The starting design was a 70-residue minibinder set against a pentapeptide repeat-containing protein from Solirubrobacterales. Every structure and every effect on binding described here came from computation, and none was measured.

Target sequence: MAVPARPATPVAPEDDAPVVTDRYAGQRFLGVSLVDTVLRDCDLANVDARRAHVTRLEVHRCRGTGAMLMGTRLRDVVVRDCRVDLATFAQVTMERVVFEDCVLRDSSFAGARLHSVAFVDCDLGSADFEGASCSRVELRGCRLEGVRGIEGLRGARLPWGDLLEHAPVLAAALGLGIIDEEQP

Starting design: EKQKFKMARAPAVDEDGNEFFAPVAVARDEDGNVLSILYDGEEVEFTKNDDGTYSFKVDTPDESFTATIR

A model of the two together, with the target as the first chain:
Amino acid sequence: MAVPARPATPVAPEDDAPVVTDRYAGQRFLGVSLVDTVLRDCDLANVDARRAHVTRLEVHRCRGTGAMLMGTRLRDVVVRDCRVDLATFAQVTMERVVFEDCVLRDSSFAGARLHSVAFVDCDLGSADFEGASCSRVELRGCRLEGVRGIEGLRGARLPWGDLLEHAPVLAAALGLGIIDEEQP
Amino acid sequence: EKQKFKMARAPAVDEDGNEFFAPVAVARDEDGNVLSILYDGEEVEFTKNDDGTYSFKVDTPDESFTATIR
């Protein structure tokens, strides 16, 4: 019996990759190719990384509120223990990316192409997946209340218990109503 | 395909002598030579020093400082 393909582990930055702790809030990386860097405890709020190319990046304990990554290509990226709310990943392409212990509330993944992506213990409340596509995508332990464009998660996998917890959200996305048994 | 940047921090001194770290992105060749330095989206001019470090200056209406990287 064939085992469904799981997300692959991102390739780590080079052994000599710089480890950086700094304030990059509002900095511009439009169209820039960023490689082999480890960001720890950085302020990345409102960074402009639209149409960038990011390869082998680790981001730990950073604040990325409002970060703009529209049209960016991400390959081999780990984002752990970060606040990345109100960010836009619209039209991004991801390959081998992991989000773990992240707050991604109100972030947009509209039109994103997600290949080999894992969301682990993330808060995706009110995130938008309209027009997204998924291949080898898993969501484990994630909060999904208010998620929009749930059809964009077609092909993604969740643990059985998570599916039960979010059944109302999934039903609503299909236009299924809920019978109110308390009102005869 | 061209330049690939790694994020870095540059020891810097402002016009009042205050020391801090400037956030930059640096592109290097295969031998480690600096090809380009970006600060806030803009390429900055730099000079290679005799000790192998690189110096640059930022002078805008909002800030003025000099900085070095290895």

The binder's first strand lay along a target strand, with binder F5 pairing its backbone with target S33 and V35. Binder K6 formed a salt bridge with target E14, and binder M7 rested among target Y24, F29, L34, T37 and L39. Further along, binder A8 and V24 made backbone hydrogen bonds to target Y24, and binder R9 bonded to the backbone of target T21. Binder L38 lay against target V32, while D40 and E42, in the following binder loop, both formed salt bridges with target R28.

## Variant 1: positions 3 and 8

Substitutions: Q to K at position 3 and A to G at position 8; predicted classification: affinity-enhancing. Binder loop position 3 only grazed target S33 with either residue, and G8 kept the backbone hydrogen bond to target Y24. Nearby, binder R9 gained contact with target D22, while binder M7 lost contact with target T37. Removing a methyl group may have let the strand settle differently, but neither substitution was tested alone. Both were carried forward as the parent sequence.

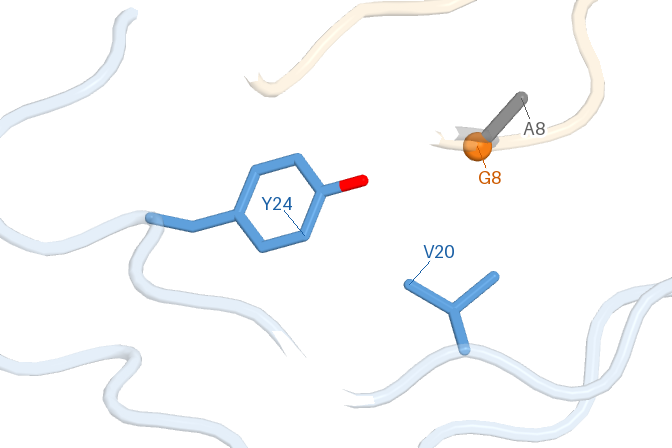
A to G at position 8 beside target V20 and Y24, with the old side chain in gray, the new one in orange and target residues in blue. In every panel, a dashed line is a polar contact in that particular model; some don't hold up in repeat predictions, and the text doesn't count them.

## Variant 2: positions 4 and 38

With K to E at position 4 and L to D at position 38, modelled binding dropped sharply. Binder K4 had leaned on target V35 and binder L38 on target V32, but the variant could not be placed reliably. Short acidic side chains are poor partners for valine, which may explain the loss. The parent sequence was kept.

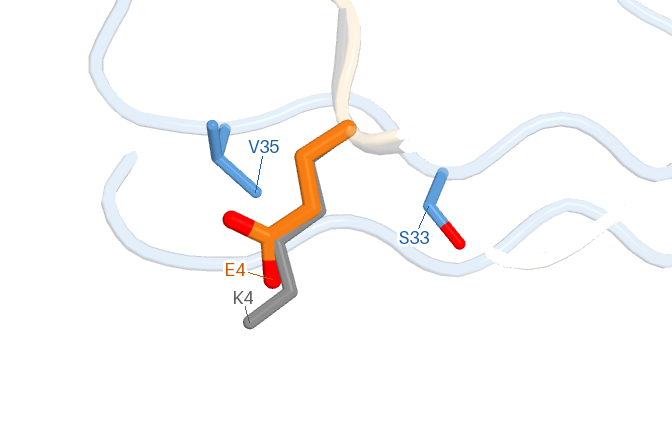
K to E at position 4, with target S33 and V35.

## Variant 3: positions 22 and 24

Benchmarked against the parent sequence, the variant with A to N at position 22 and V to E at position 24 ranked much lower for predicted binding. In the binder's second strand, A22 had just brushed target D22, and V24 had made a backbone bond to target Y24. No dependable binding arrangement emerged. Both new residues favor strands less than valine does, so the strand may have been disturbed.

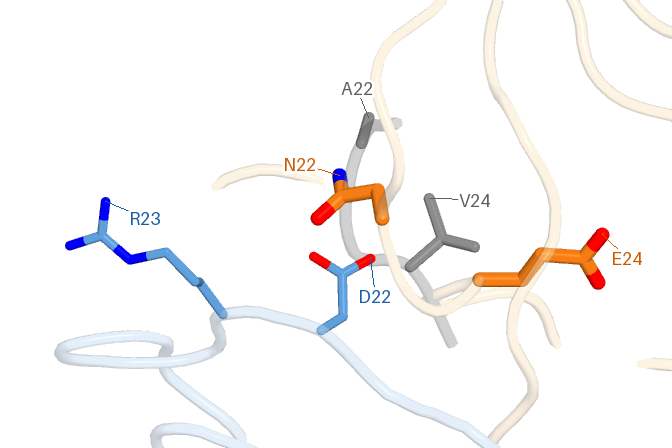
A to N at position 22 and V to E at position 24, overlaid on the earlier design's pose near target D22 and R23.

## Variant 4: positions 7 and 9

M to L at position 7 and R to T at position 9 were evaluated together, and the computed call was neutral. Binder L7 occupied much the same hydrophobic patch as methionine, giving up target L34 and picking up target T37. Binder T9 still touched target D22 but lacked arginine's bond to target T21, and binder V24 lost its bond to target Y24. Small gains by binder K6 and P23 may have compensated. The parent sequence stayed in place.

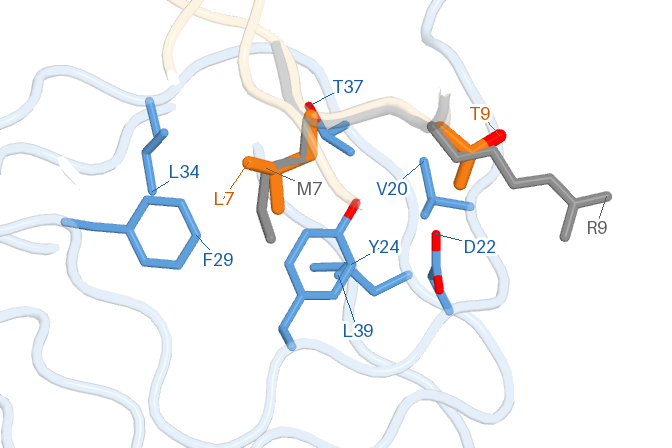
M to L at position 7 and R to T at position 9, with target V20, D22, Y24, F29, L34, T37 and L39.

## Variant 5: positions 2 and 8

For K to N at position 2 with G to R at position 8, expected binding was weaker than that of the parent sequence. Binder K2 had reached the backbone of target G31, and binder G8 had bonded to target Y24. The variant's placement was uncertain. Asparagine may have been too short for the first contact, or arginine too bulky beside the second.

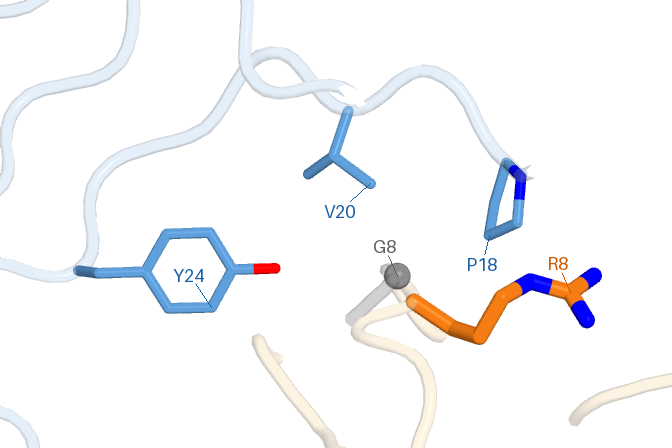
G to R at position 8, with target P18, V20 and Y24.

## Variant 6: positions 9 and 41

The variant with R to V at position 9 and G to D at position 41 showed greatly reduced binding in the prediction, and its position on the target was unresolved. Valine could not reproduce the side-chain bond from binder R9 to target T21. Binder G41 had paired its backbone with target R28, and an aspartate there would crowd more negative charge between binder D40 and E42. Either could have contributed.

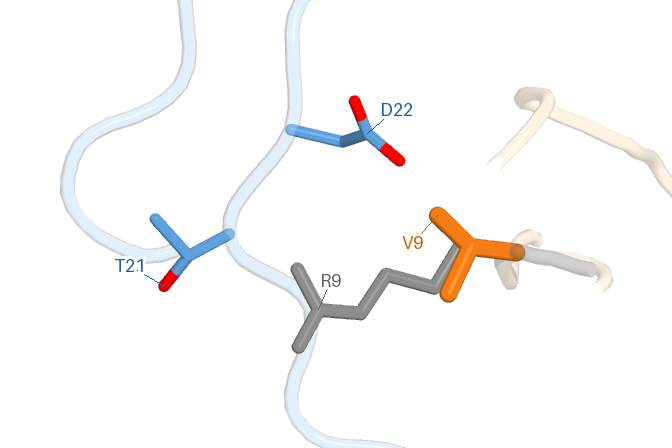
R to V at position 9, overlaid on the earlier design's pose near target T21 and D22.

## Variant 7: positions 4 and 40

Substitutions: K to M at position 4 and D to E at position 40; predicted classification: strongly affinity-reducing. Binder D40 had combined backbone bonds to target Q27 and R28 with a salt bridge to R28. The variant found no convincing fit, although glutamate kept the charge and methionine seemed suited to replacing binder K4 against target V35. Side-chain length at position 40 or the charge at position 4 may have mattered.

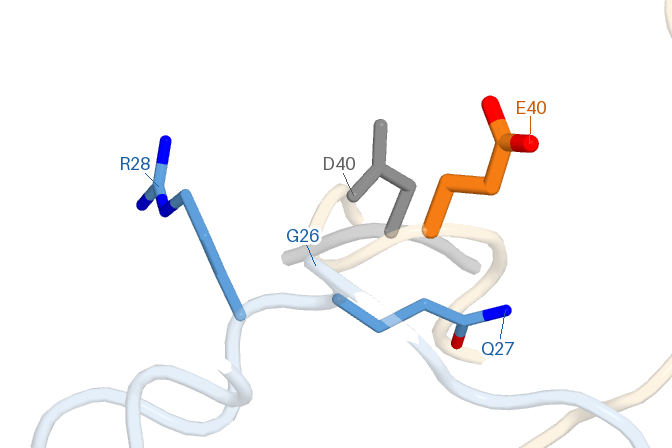
D to E at position 40, with target G26, Q27 and R28.

## Variant 8: positions 6 and 40

With K to P at position 6 and D to A at position 40, modelled binding fell steeply, leaving no reliable complex. The substitutions removed the charges behind two salt bridges, from binder K6 to target E14 and from binder D40 to target R28. Proline also lacks a backbone NH and probably distorted the binder's first strand.

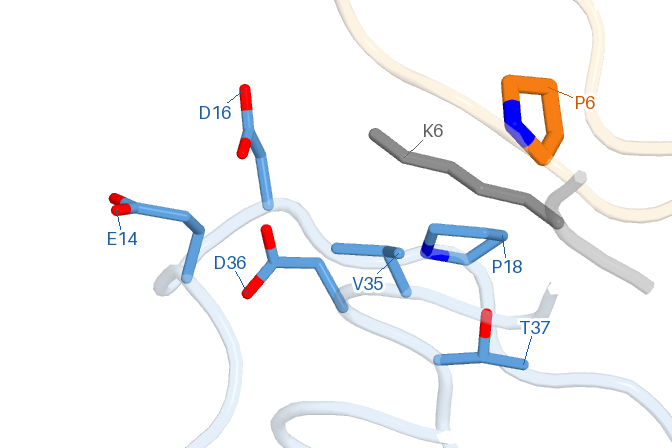
K to P at position 6, with target E14, D16, P18, V35, D36 and T37.

## Variant 9: positions 44 and 66

Against the parent sequence, the variant with V to A at position 44 and T to E at position 66 ranked higher for predicted binding. Neither binder position, one in a loop and one in the sixth strand, touched the target consistently before or after. The only interface change was the loss of the bond from binder V24 to target Y24, so the contacts did not explain the gain. Both substitutions entered the parent sequence.

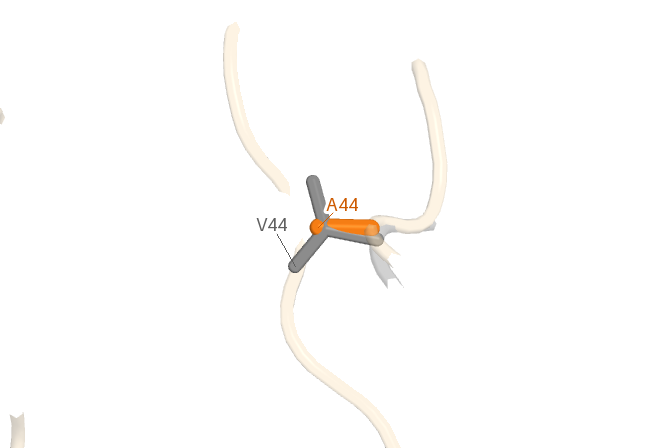
V to A at position 44, with no target residue close enough to be drawn.

## Variant 10: positions 23 and 41

P to G at position 23 and G to N at position 41 received a neutral computed call. Binder G23 traded proline's contacts with target R23, Y24 and Q27 for a backbone bond to Q27. Binder N41 kept the pairing with target R28 and added a bond to the backbone of target L30, so glycine was not essential there. Binder V24 regained its bond, but binder R9 lost its bond to target T21 and binder E42 its salt bridge. Gains and losses apparently balanced, and neither substitution was kept.

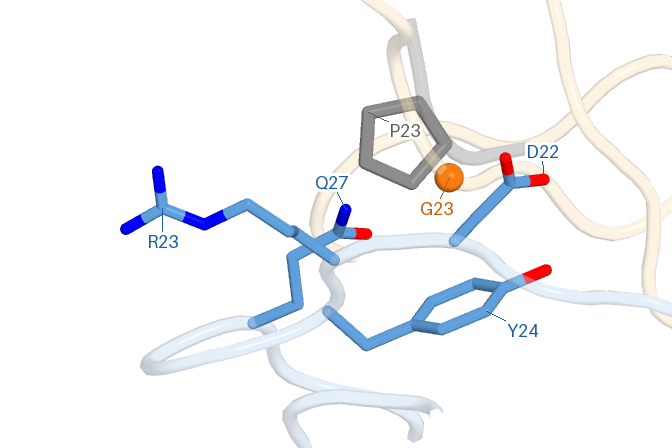
P to G at position 23, with target D22, R23, Y24 and Q27.

## Variant 11: positions 8 and 41

For G to S at position 8 with G to D at position 41, expected binding was far weaker than that of the parent sequence. Both binder glycines had made backbone bonds, to target Y24 and R28 respectively, and the variant could not be docked with confidence. Aspartate at position 41 had now featured in two large losses, whereas similarly sized asparagine had been tolerated. That suggested a problem of charge, although S8 could not be cleared.

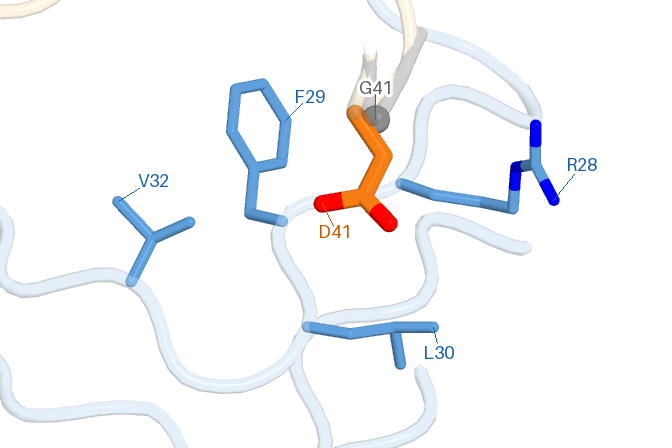
G to D at position 41, with target R28, F29, L30 and V32.

## Variant 12: positions 5 and 6

The variant with F to W at position 5 and K to M at position 6 showed a large reduction in predicted binding, with no settled placement. Tryptophan may have been too large where binder F5 lay on target V32 and paired with the target strand. Methionine could plausibly replace binder K6 against target P18 and V35, but could not form its salt bridge with target E14.

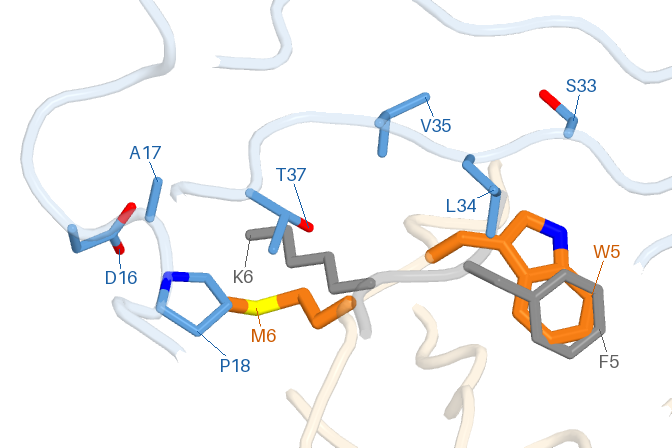
F to W at position 5 and K to M at position 6, overlaid on the earlier design's pose near target D16, A17, P18, S33, L34, V35 and T37.

## Variant 13: positions 9 and 42

Substitutions: R to S at position 9 and E to L at position 42; predicted classification: strongly affinity-enhancing. Binder S9 exchanged arginine's bond to the backbone of target T21 for a hydrogen bond to target D22, and binder P23 also came against D22. A short hydroxyl side chain may have allowed a closer fit there. Binder L42 only skimmed target R28, so the former salt bridge was dispensable in this pairing. The two substitutions shared the credit and joined the parent sequence.

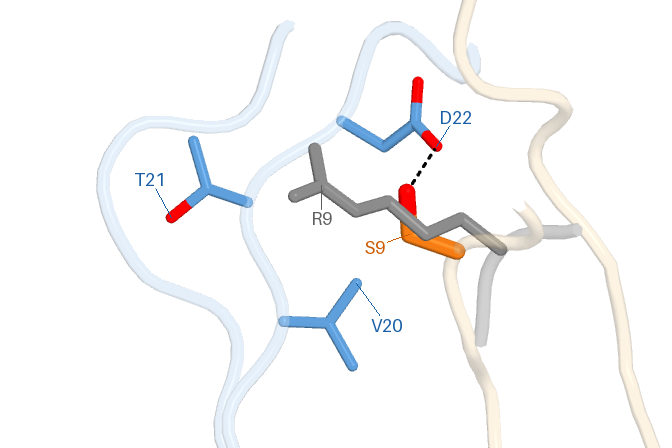
R to S at position 9, with target V20, T21 and D22.

## Variant 14: positions 3 and 40

With K to R at position 3 and D to L at position 40, modelled binding dropped substantially. Binder R3 grazed target S33 just as lysine had. Binder L40 stayed in touch with target Q27 but lost the salt bridge and hydrogen bonds to target R28. That loss was the likelier cause, especially with binder E42 no longer present to pair with the arginine.

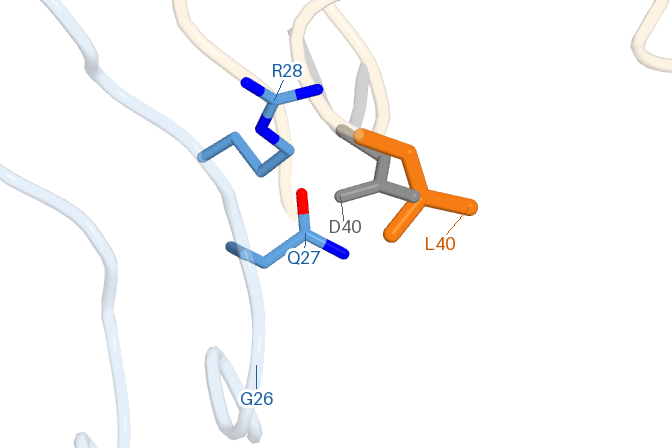
D to L at position 40, with target G26, Q27 and R28.

## Variant 15: positions 4 and 9

Compared with the parent sequence, the variant with K to N at position 4 and S to Y at position 9 ranked far lower for predicted binding. Binder N4 kept the contact with target V35 and added a hydrogen bond to target S33. Binder Y9, however, lost serine's bond to target D22 and made only glancing contact with target V20 and D22. Binder P23 also lost touch with D22, suggesting that the ring held this end of the interface open.

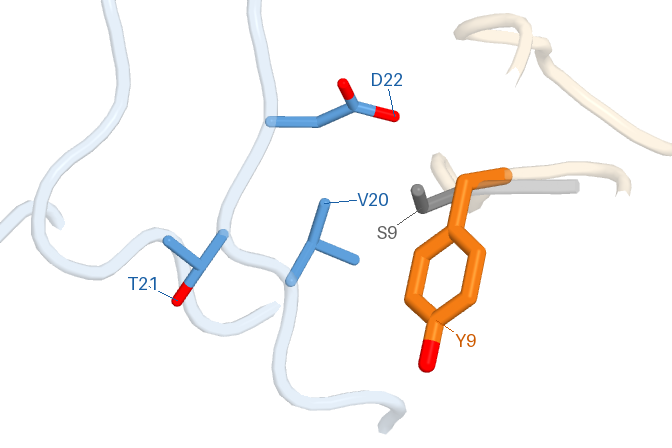
S to Y at position 9, with target V20, T21 and D22.

## Variant 16: positions 5 and 21

F to Y at position 5 and F to L at position 21 were evaluated, and the computed call was neutral. Binder Y5 preserved the contact with target V32 and the backbone pairing with target S33 and V35, so the added hydroxyl appeared to be accommodated. Binder position 21 remained at the fringe of target D22, and binder D40 lost some contact with target Q27. The parent sequence was retained.

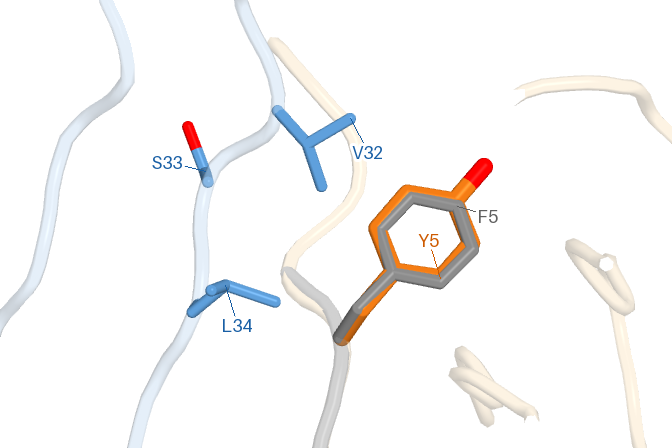
F to Y at position 5, with target V32, S33 and L34.

## Variant 17: positions 9 and 42

For S to Y at position 9 with L to E at position 42, expected binding was much weaker than that of the parent sequence. No trustworthy placement remained to show whether binder E42 recovered its salt bridge with target R28. This sequence differed from variant 9, which had a defined interface, only in having tyrosine instead of arginine at position 9. That pointed to the ring as a poor fit beside target D22.

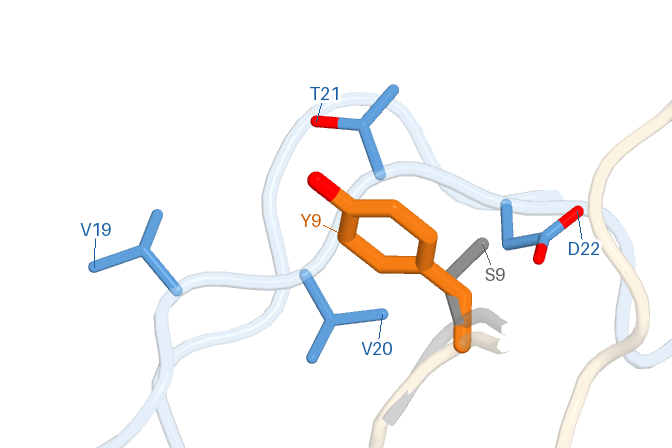
S to Y at position 9, with target V19, V20, T21 and D22.

## Variant 18: positions 6 and 7

The variant with K to I at position 6 and M to S at position 7 showed severely reduced binding in the prediction, and its docking was uncertain. Isoleucine removed the charge that had paired binder K6 with target E14. Serine was probably too small and polar to replace binder M7 among target Y24, F29, L34, T37 and L39. Neither substitution was carried forward.

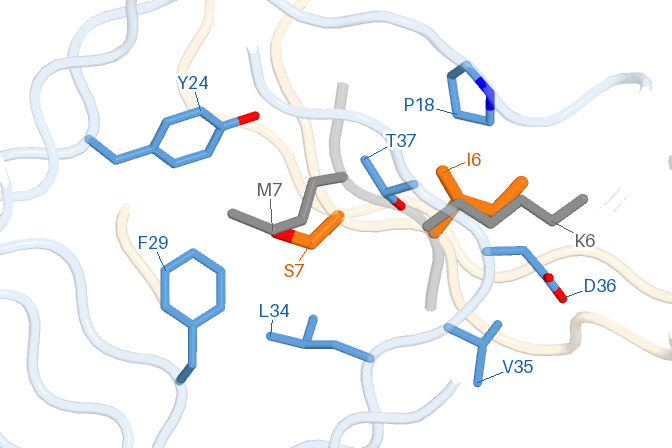
K to I at position 6 and M to S at position 7, overlaid on the earlier design's pose near target P18, Y24, F29, L34, V35, D36 and T37.

## The final design and the target's preferences

The best design overall was variant 13, which carried K3, G8, S9, L42, A44 and E66. Its predicted binding was far better than that of the starting design, and its interface was modelled with confidence.

Final design: EKKKFKMGSAPAVDEDGNEFFAPVAVARDEDGNVLSILYDGLEAEFTKNDDGTYSFKVDTPDESFEATIR

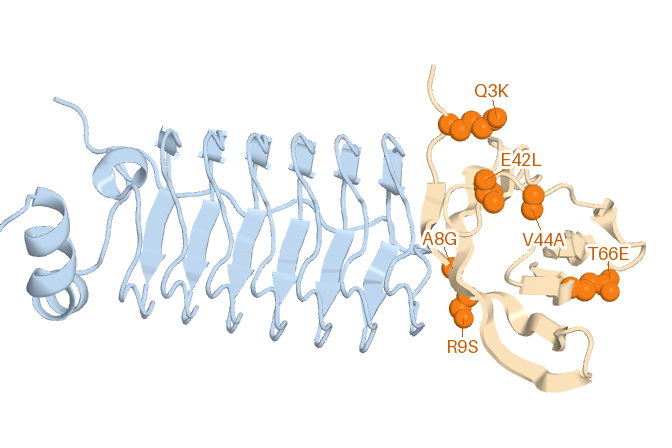
The whole final complex, with the target in pale blue, the binder in pale orange and the side chains that differ from the start as orange spheres.

Because substitutions came in pairs, most single-position preferences remained inferences. The predictions favored a binder strand paired with target S33 and V35, with F or Y at position 5 against target V32. They favored lysine at position 6 for target E14, and M or L at position 7 for the hydrophobic patch around target Y24, F29 and L39. The best design continued with glycine at position 8, bonded to target Y24, and serine at position 9, bonded to target D22.

In the binder loop facing target R28, the predictions favored aspartate at position 40 and an uncharged G or N at position 41, while position 42 did not need an acid. Binder K2, K4, V24 and L38 supplied supporting contacts, and every variant that replaced one fared worse in the models. The predictions argued most consistently against replacing K6 or D40, placing tyrosine at position 9, or adding aspartate at position 41. With less evidence, they also disfavored tryptophan at position 5, a small polar residue at position 7, anything larger than alanine at position 8, and acids facing target V32 and V35.